Researcher: The binder covers a surface of the bacterial ribonuclease VapC made of several helices and an adjoining loop, rich in charged side chains.

Target: MSWLLDTNVLSEPHQRTPNRKVMDWLDAQPEAEMFVCAITLGELQSGAARLPEGPKRRRLLNWLNNDLRQRFAGRILPVDERVSLAWGNLLAANWRQPLPTVDSLIAATALAHGLTLATRNTQDMARTGASLFNPWEE

Starting minibinder: DDDSEDDEEEKEEILDDFEWYMKRVKRKFKRQVKEIIKKFLGSPDMSSADLKEFRREMREEKKFFKNDVKYYIEMYKEELER

Computed backbone of the complex, before any changes:
């Protein structure tokens, strides 16, 4: 099974008190089957860059740029033409109750590539038609 | 008195989580090294190119391991000093 990892899944290793079940699930998956949306890199960058200058900010930015991006080289999926067209279809299907933009782009990436979206936020994603898995609930 | 017990209990939880993360880091490193060794030994000729790729992958996993260890040491040092 191939996964698209959401921001909250990728953030769990940075929690002082980790959900150990979620971490064990993540570690059980082959790394070659795990993908990251390029938008999710932006969310991680924003989260770290908002911190005050200091050791925590530097540690998180270093992890993002010198660990995560290296580990997922070749498995970071861009918002390209294929994803953009899938996203347009999601917007049209939900025109009466618009989806949050970032969530809809991530869901469109999962749909375009046939991936299961691993996320804590399955309620907001329910209308997208993407295959969803919440490792917190299991 | 109650404050002292709460502080000691919180420190124990922090150290337990740190130990758990460090065990995880070790387990992941061992798994990845095993996969790299299997890949190299599965190469029938073990060519110069195969050996170069093996060395590159081992260097990368060592780098990730060192980064993970440093990351959690720094994170939990800050938590214990709060």
């Amino acid at each position: 099974m191939s996964w698209l990892l959401d921001t909250n899944v990728l953030s769990e290793p940075h929690q002082r008190t980790p959900n150990r079940k979620v971490m064990d699930w993540l570690d059980a998956q082959p790394e070659a089957e795990m993908f990251v949306c390029a938008i999710t890199l932006g969310e991680l960058q924003s989260g770290a860059a908002r911190l005050p200058e200091g050791p925590k900010r530097r540690r998180l930015l270093n992890w993002l740029n010198n660990d995560l991006r290296q580990r997922f080289a070749g498995r970071i999926l861009p918002v390209d033409e294929r994803v953009s067209l899938a996203w347009g279809n999601l917007l049209a299907a939900n025109w009466r109750q618009p989806l949050p933009t970032v969530d809809s782009l991530i869901a469109a990436t999962a749909l375009a590539h046939g991936l299961t979206l691993a996320t804590r936020n399955t309620q907001d994603m329910a209308r997208t038609g993407a295959s969803l898995f919440n490792p917190w609930e299991e | 008195d109650d404050d002292s017990e709460d502080d000691e209990e919180e420190k124990e939880e922090i150290l337990d989580d740190f130990e758990w993360y460090m065990k995880r880091v070790k387990r992941k490193f061992k798994r990845q090294v095993k996969e790299i060794i299997k890949k190299f030994l599965g190469s029938p000729d073990m060519s110069s190119a195969d050996l170069k790729e093996f060395r590159r992958e081992m260097r990368e996993e060592k780098k990730f391991f060192k980064n993970d260890v440093k990351y959690y040491i720094e994170m939990y040092k800050e938590e214990l000093e709060r």

How do they meet?

Modeller: The binder's first helix lies along the target from around Pro13 to Asp27. Its second reaches the target's His14, Arg16 and the stretch from Pro55 to Arg71. Every structure here, and every gain, loss or tie, is computed rather than measured.

Researcher: Binder Asn67, in the second helix, grazes the target's Asn66 and Asp67. Does Asn67 to Ser weaken binding?

Modeller: No, predicted binding looks unaffected. Serine hydrogen-bonds to target Asp67, but some packing is lost elsewhere, perhaps offsetting that. The starting design remains our reference, the best so far.

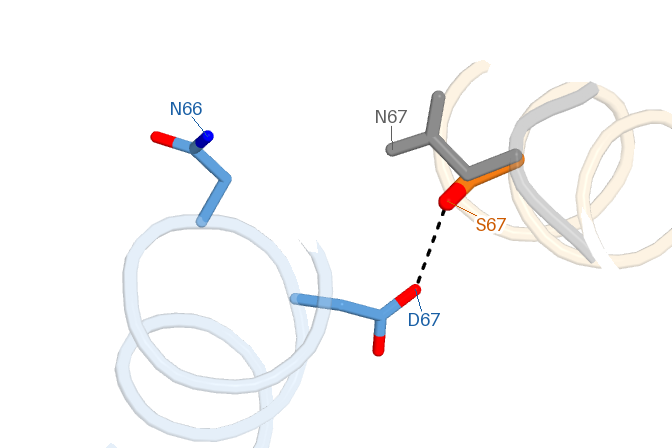
Binder Asn67 to Ser, with the old side chain gray, the new one orange, and target Asn66 and Asp67 blue. The close-ups each come from a single predicted structure, whose polar contacts are dashed; the text goes by what most predictions agree on, which may be fewer bonds.

Researcher: Binder Tyr21, in the first helix, hydrogen-bonds to the target backbone at Glu12, Pro13 and Gln15, and rests against its Pro13 and Pro18. How would a Tyr21 to Phe mutant compare?

Modeller: Its predicted affinity is lower. Phenylalanine keeps only the contact with target Pro18. A ring here probably needs the hydroxyl to satisfy nearby backbone groups.

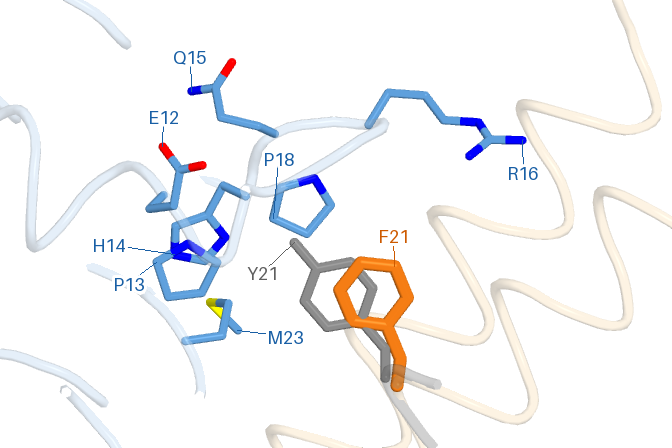
Binder Tyr21 to Phe, with target Glu12, Pro13, Gln15 and Pro18.

Researcher: In the second helix, binder Phe64 lies against target Asp67, Gln70 and Arg71. Binder Tyr71 hydrogen-bonds to target His14 and contacts its Arg59, Leu60 and Trp63. Is Phe64 to Gln with Tyr71 to Trp worse?

Modeller: Yes, it is predicted to be far worse, with no reliable placement on the target. Lost packing or added bulk could be responsible.

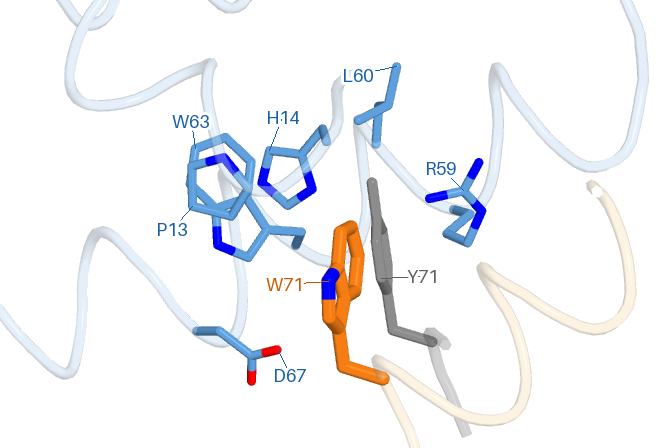
Binder Tyr71 to Trp, with target His14, Arg59, Leu60 and Trp63.

Researcher: Binder Glu60, in the second helix, has no lasting target contact. Is Glu60 to Leu harmful or helpful?

Modeller: Helpful, by prediction, so Leu60 joins the reference. It only brushes target Gln70, which hardly explains the gain. Leucine may stabilize the helix or remove an unfavorable charge.

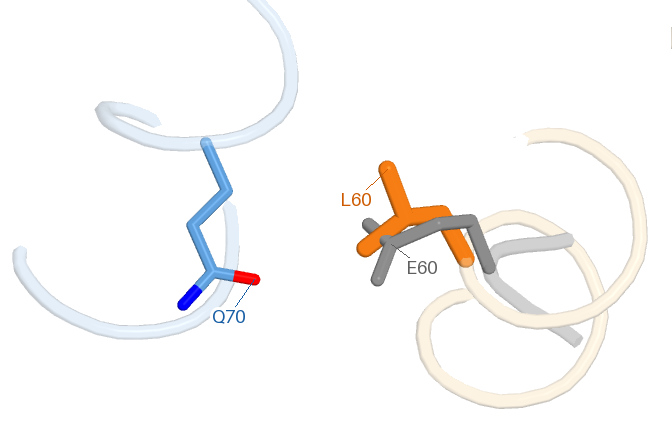
Binder Glu60 to Leu, with target Gln70.

Researcher: Binder Tyr72, in the second helix, hydrogen-bonds to the backbone of target Pro13. Does Tyr72 to Trp weaken binding?

Modeller: Yes, predicted binding falls sharply, and the binder's position becomes uncertain. Tryptophan lacks the hydroxyl, and its rigid double ring may not fit.

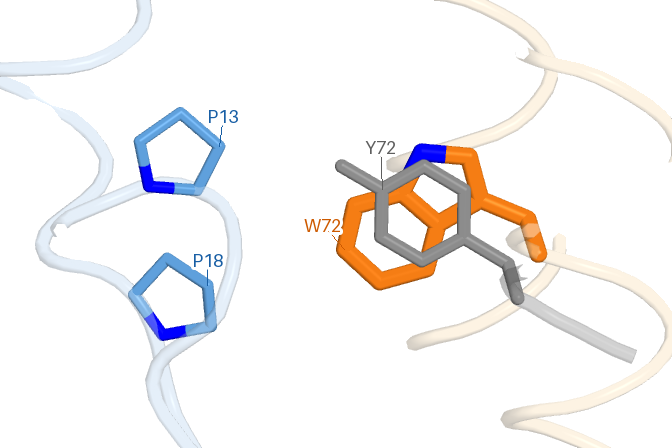
Binder Tyr72 to Trp, with target Pro13 and Pro18.

Researcher: Binder Trp20, in the first helix, covers target Pro18, Arg20 and Met23. Binder Asp68, in the second, sits near the similarly charged target Asp67. Imagine Trp20 to Gln with Asp68 to Glu. How would affinity compare?

Modeller: It is predicted to be far lower, with no dependable bound arrangement. Losing the broad ring is a plausible cause, though this pair cannot separate the edits.

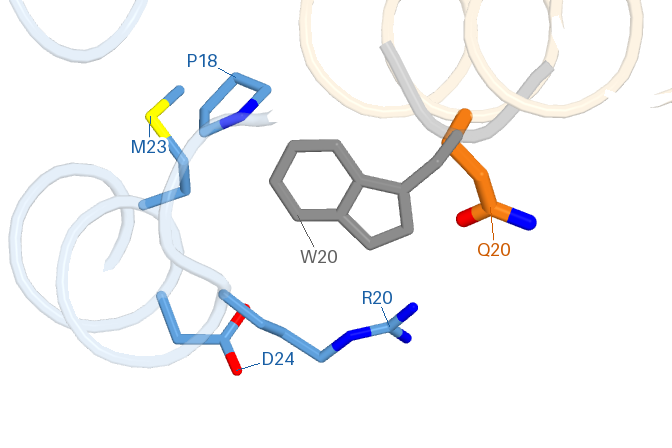
Binder Trp20 to Gln, with target Pro18, Arg20 and Met23.

Researcher: Is the Phe64 to Glu mutant worse, replacing the ring beside target Asp67, Gln70 and Arg71?

Modeller: Yes, far worse in the predictions, which cannot place it confidently. Glutamate probably sacrifices packing while bringing negative charge near target Asp67.

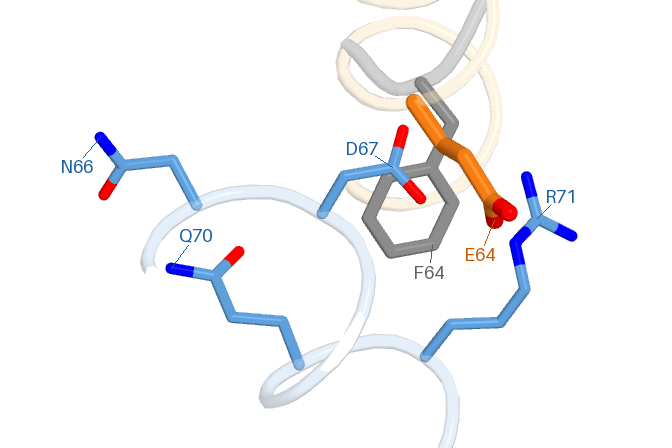
Binder Phe64 to Glu, laid onto the earlier design's pose, with target Asp67, Gln70 and Arg71.

Researcher: Binder Glu13, in the first helix, skims target Arg16, while binder Tyr71 engages target His14, Arg59 and Leu60. Is Glu13 to Ala with Tyr71 to Leu harmful or helpful?

Modeller: Harmful, as modelled. Alanine makes no steady contact. Leucine touches target Pro13 and His14 but loses the hydrogen bond and the reach to Arg59 and Leu60, which may be the larger cost.

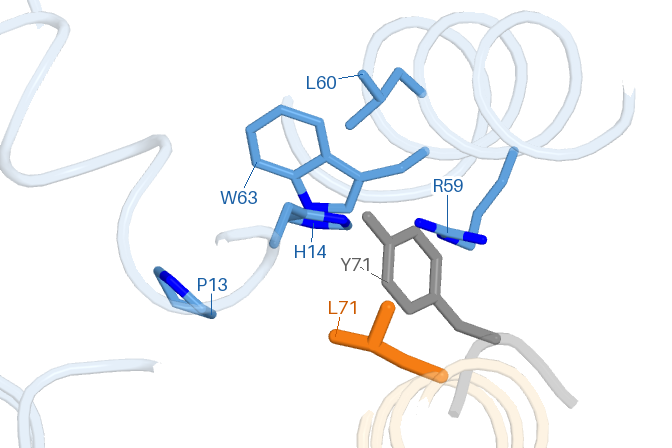
Binder Tyr71 to Leu, with target Pro13, His14, Arg59 and Leu60.

Researcher: In the first helix, binder Asp16 forms a salt bridge with target Arg20, and binder Lys28 sits near the positive target Arg71. Does Asp16 to Ala with Lys28 to Ile weaken binding?

Modeller: No, computed binding looks unchanged. Alanine just reaches target Arg20, and isoleucine grazes target Asp27. Reduced repulsion and a new bridge from binder Arg27 to target Asp27 may offset the lost one. Neither edit is kept.

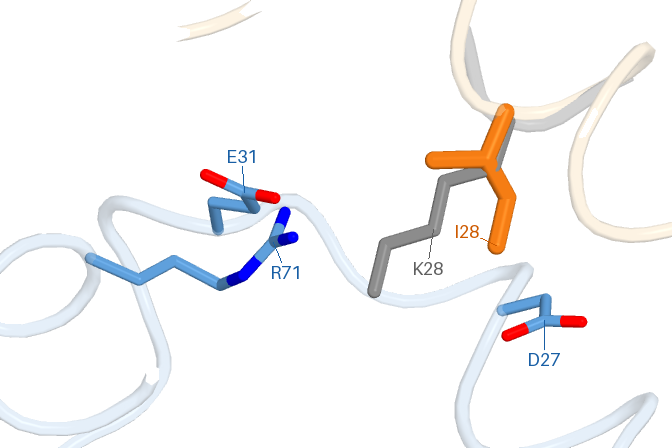
Binder Lys28 to Ile, with target Asp27, Glu31 and Arg71.

Researcher: Binder Asn67 lightly touches target Asn66 and Asp67, and binder Tyr72 bonds to the target's Pro13 backbone. How would Asn67 to Ile with Tyr72 to Arg compare?

Modeller: Expected affinity is lower than the reference's. Isoleucine meets target Asn66, and arginine bonds to the target backbone at Pro13, Gln15 and Arg16. However, binder Tyr21 loses two backbone bonds and binder Trp20 leaves target Pro18, so the new contacts may come at their neighbors' expense.

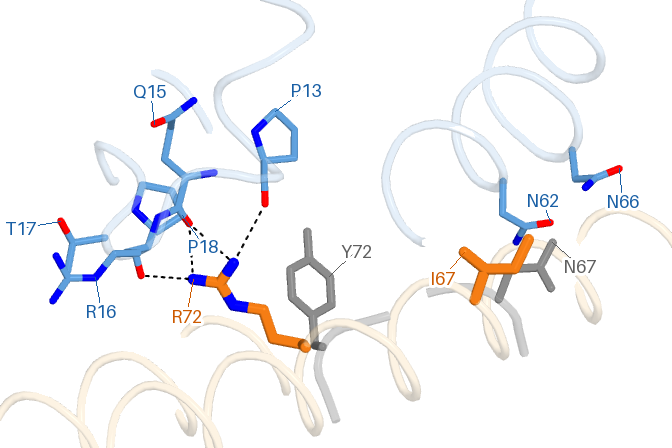
Binder Tyr72 to Arg and Asn67 to Ile, with target Pro13, Gln15, Arg16 and Asn66.

Researcher: Binder Tyr21 bonds to the target backbone around Pro13. Further along that helix, binder Gln32 touches and hydrogen-bonds to target Glu31. Is Tyr21 to Asn with Gln32 to Leu worse?

Modeller: No, it is predicted to bind better, and both edits enter the reference. Asparagine only brushes target Pro18, while leucine rests against target Glu31. Salt bridges appear from binder Glu10 to target Arg16 and binder Lys28 to target Asp27. Removing the whole ring, rather than just its hydroxyl, may let the helix resettle, but neither edit can be credited alone.

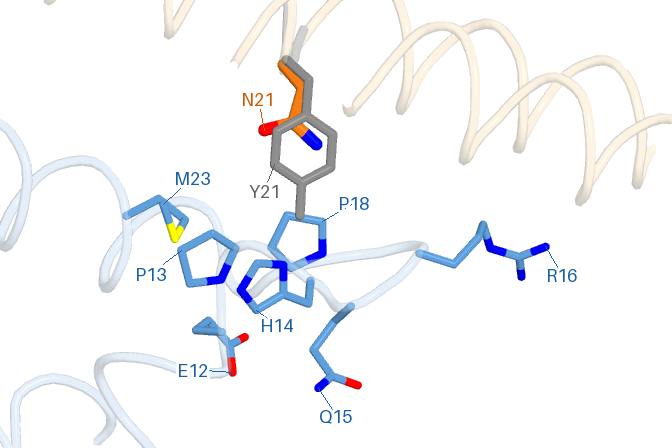
Binder Tyr21 to Asn, with target Glu12, Pro13, Gln15 and Pro18.

Researcher: Binder Asp17, in the first helix, pairs with target Arg16 and Arg20 and hydrogen-bonds to its Thr17. Binder Lys28 now pairs with target Asp27. Is Asp17 to Asn with Lys28 to Ile harmful or helpful?

Modeller: Harmful, the predictions suggest. Asparagine hydrogen-bonds to the same three target residues, and isoleucine still touches target Asp27. Neutral side chains cannot keep the salt bridges, which probably matters.

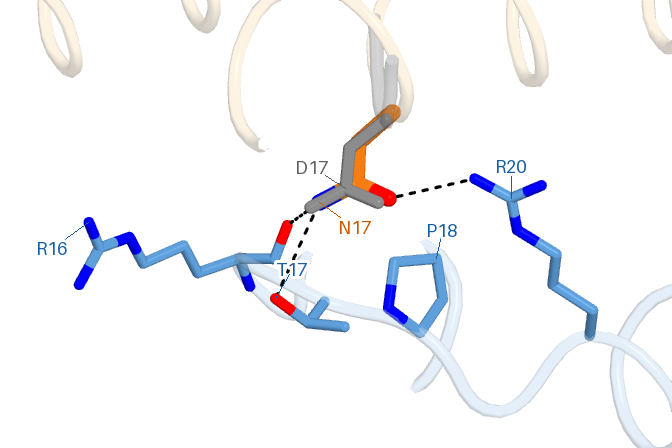
Binder Asp17 to Asn, with target Arg16, Thr17 and Arg20.

Researcher: Binder Arg24, in the first helix, lies on target Met23 and pairs with its Asp27. Binder Phe64 covers target Asp67, Gln70 and Arg71. Does Arg24 to Ser with Phe64 to Met weaken binding?

Modeller: Yes, the predicted loss is large, and no trustworthy complex emerges. Each helix may lose a support, but their shares are unknown.

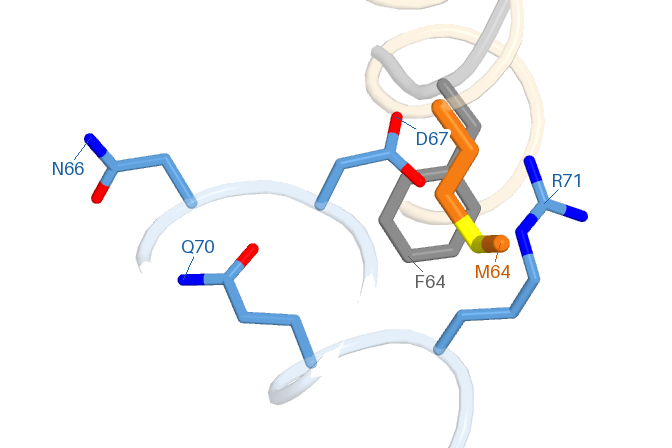
Binder Phe64 to Met, laid onto the earlier design's pose, with target Asp67, Gln70 and Arg71.

Researcher: Imagine only Trp20 to Gln, replacing the ring over target Pro18, Arg20 and Met23. How would affinity compare?

Modeller: Computed affinity is far lower. Glutamine holds no stable contact, and the bridges from binder Glu10 to target Arg16 and binder Asp17 to target Arg20 disappear. Tryptophan seems to anchor this helix.

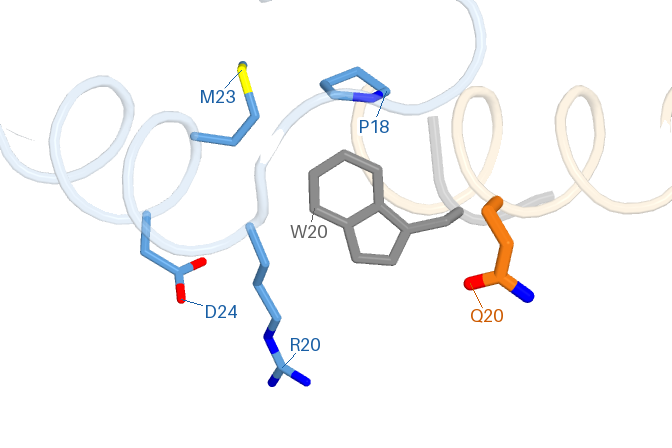
Binder Trp20 to Gln, with target Pro18, Arg20, Met23 and Asp24.

Researcher: Binder Glu10, in the first helix, pairs with target Arg16, and binder Asp68 lies near target Asp67. Is Glu10 to Arg with Asp68 to Glu worse?

Modeller: No, it is predicted to be equivalent, and the reference stands. Arginine skims target Arg16, and the new glutamate has no lasting contact. A lost attraction and a relieved repulsion may cancel, or both may be minor.

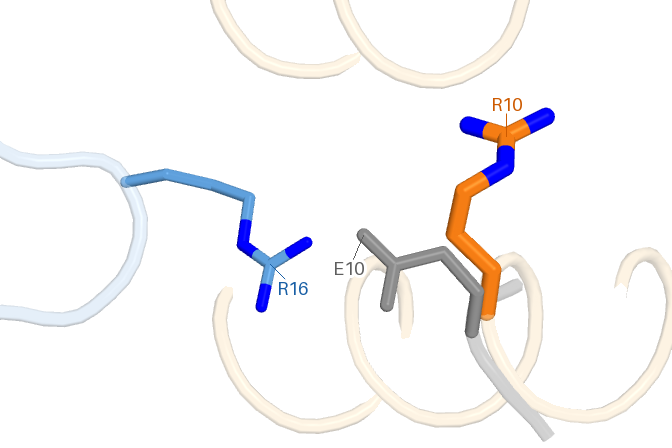
Binder Glu10 to Arg, with target Arg16.

Researcher: Binder Lys28 bridges to target Asp27, whose backbone accepts a hydrogen bond from binder Arg31. Is Lys28 to Ile with Arg31 to Glu harmful or helpful?

Modeller: Harmful, by prediction. Isoleucine stays against target Asp27, but glutamate has no steady partner, and both polar links vanish. This acidic patch probably prefers positive neighbors.

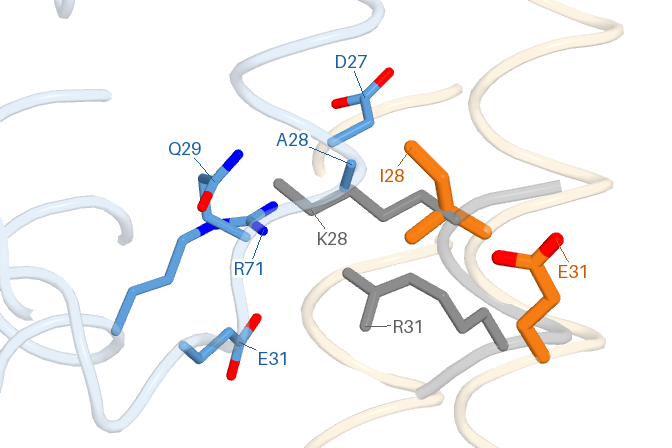
Binder Lys28 to Ile and Arg31 to Glu, with target Asp27, Glu31 and Arg71.

Researcher: In the current reference, binder Asn67 only grazes target Asp67. Does Asn67 to Ser weaken binding here?

Modeller: No, modelled binding looks unaffected, and the edit is not kept. Serine again bonds to target Asp67, while binder Asp17 loses its bridge to target Arg20, possibly an even trade.

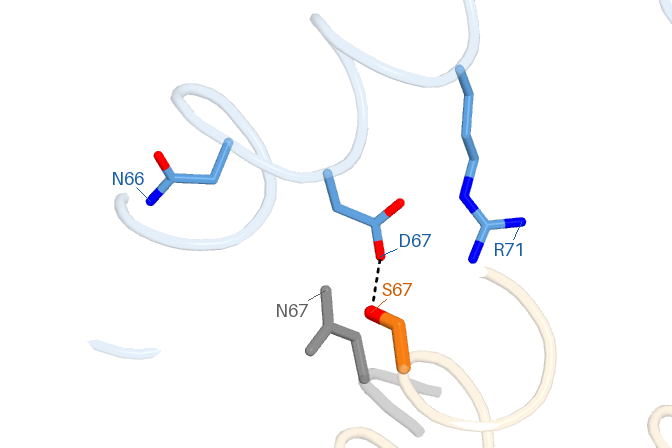
Binder Asn67 to Ser, with target Asn66, Asp67 and Arg71.

Researcher: Binder Phe64 contacts target Asp67, Gln70 and Arg71, and binder Glu79, late in that helix, leans on target Arg16. How would Phe64 to Leu with Glu79 to Asp compare?

Modeller: Predicted affinity is lower. Leucine keeps target Asp67 and Arg71 but misses Gln70, and aspartate scarcely reaches target Arg16. Either smaller side chain may cover too little.

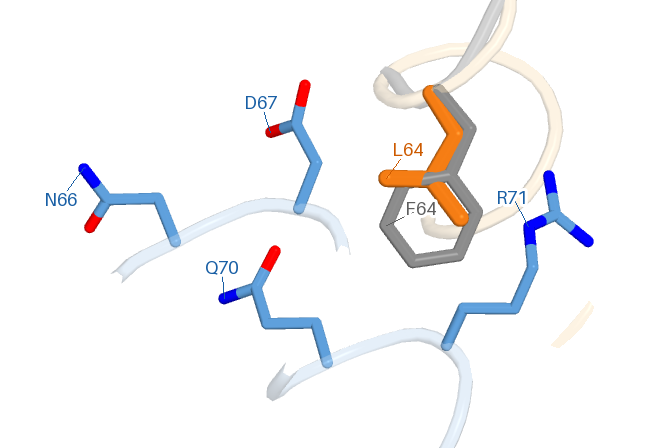
Binder Phe64 to Leu, with target Asp67, Gln70 and Arg71.

Researcher: Binder Arg82, at the chain's end, sits near the likewise positive target Arg16. Is the Arg82 to Asp mutant worse?

Modeller: No, the predictions make it equivalent, so the reference stays. Aspartate finds no regular partner, perhaps because the terminus is mobile.

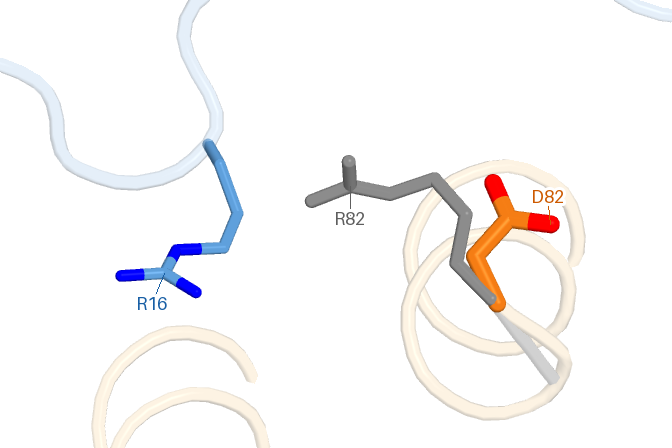
Binder Arg82 to Asp, with target Arg16.

Researcher: Which design is best overall?

Modeller: The one carrying Glu60 to Leu, Tyr21 to Asn and Gln32 to Leu. It is predicted to bind far better than the start, with a confidently modelled interface.

Final sequence: DDDSEDDEEEKEEILDDFEWNMKRVKRKFKRLVKEIIKKFLGSPDMSSADLKEFRREMRLEKKFFKNDVKYYIEMYKEELER

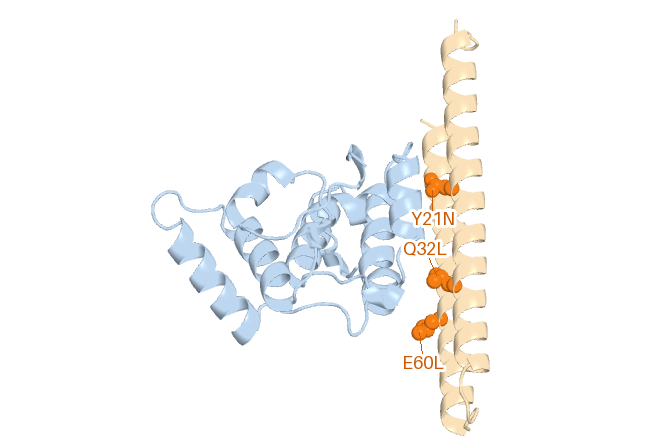
The final complex, with the target pale blue, the binder pale orange, and side chains that differ from the start as orange spheres.

Researcher: What does this target want from a binder?

Modeller: The predictions favor aromatic anchors: binder Trp20 over target Pro18, Arg20 and Met23, and binder Phe64 against target Asp67, Gln70 and Arg71. They also favor binder Tyr72 at the target's Pro13 backbone.

Paired edits suggest, less firmly, keeping binder Tyr71 at target His14 and matching charges, with binder Asp17 beside target Arg16 and Arg20, and binder Arg24, Lys28 and Arg31 around target Asp27. The predicted gains come from leucine at the binder's peripheral position 60, and from its small, polar Asn21 together with Leu32.

The predictions argue against polar replacements for the two anchors, tryptophan at binder position 72 and phenylalanine at 21. Extra hydrogen bonds bring no predicted benefit in mutants that give up existing contacts along the way.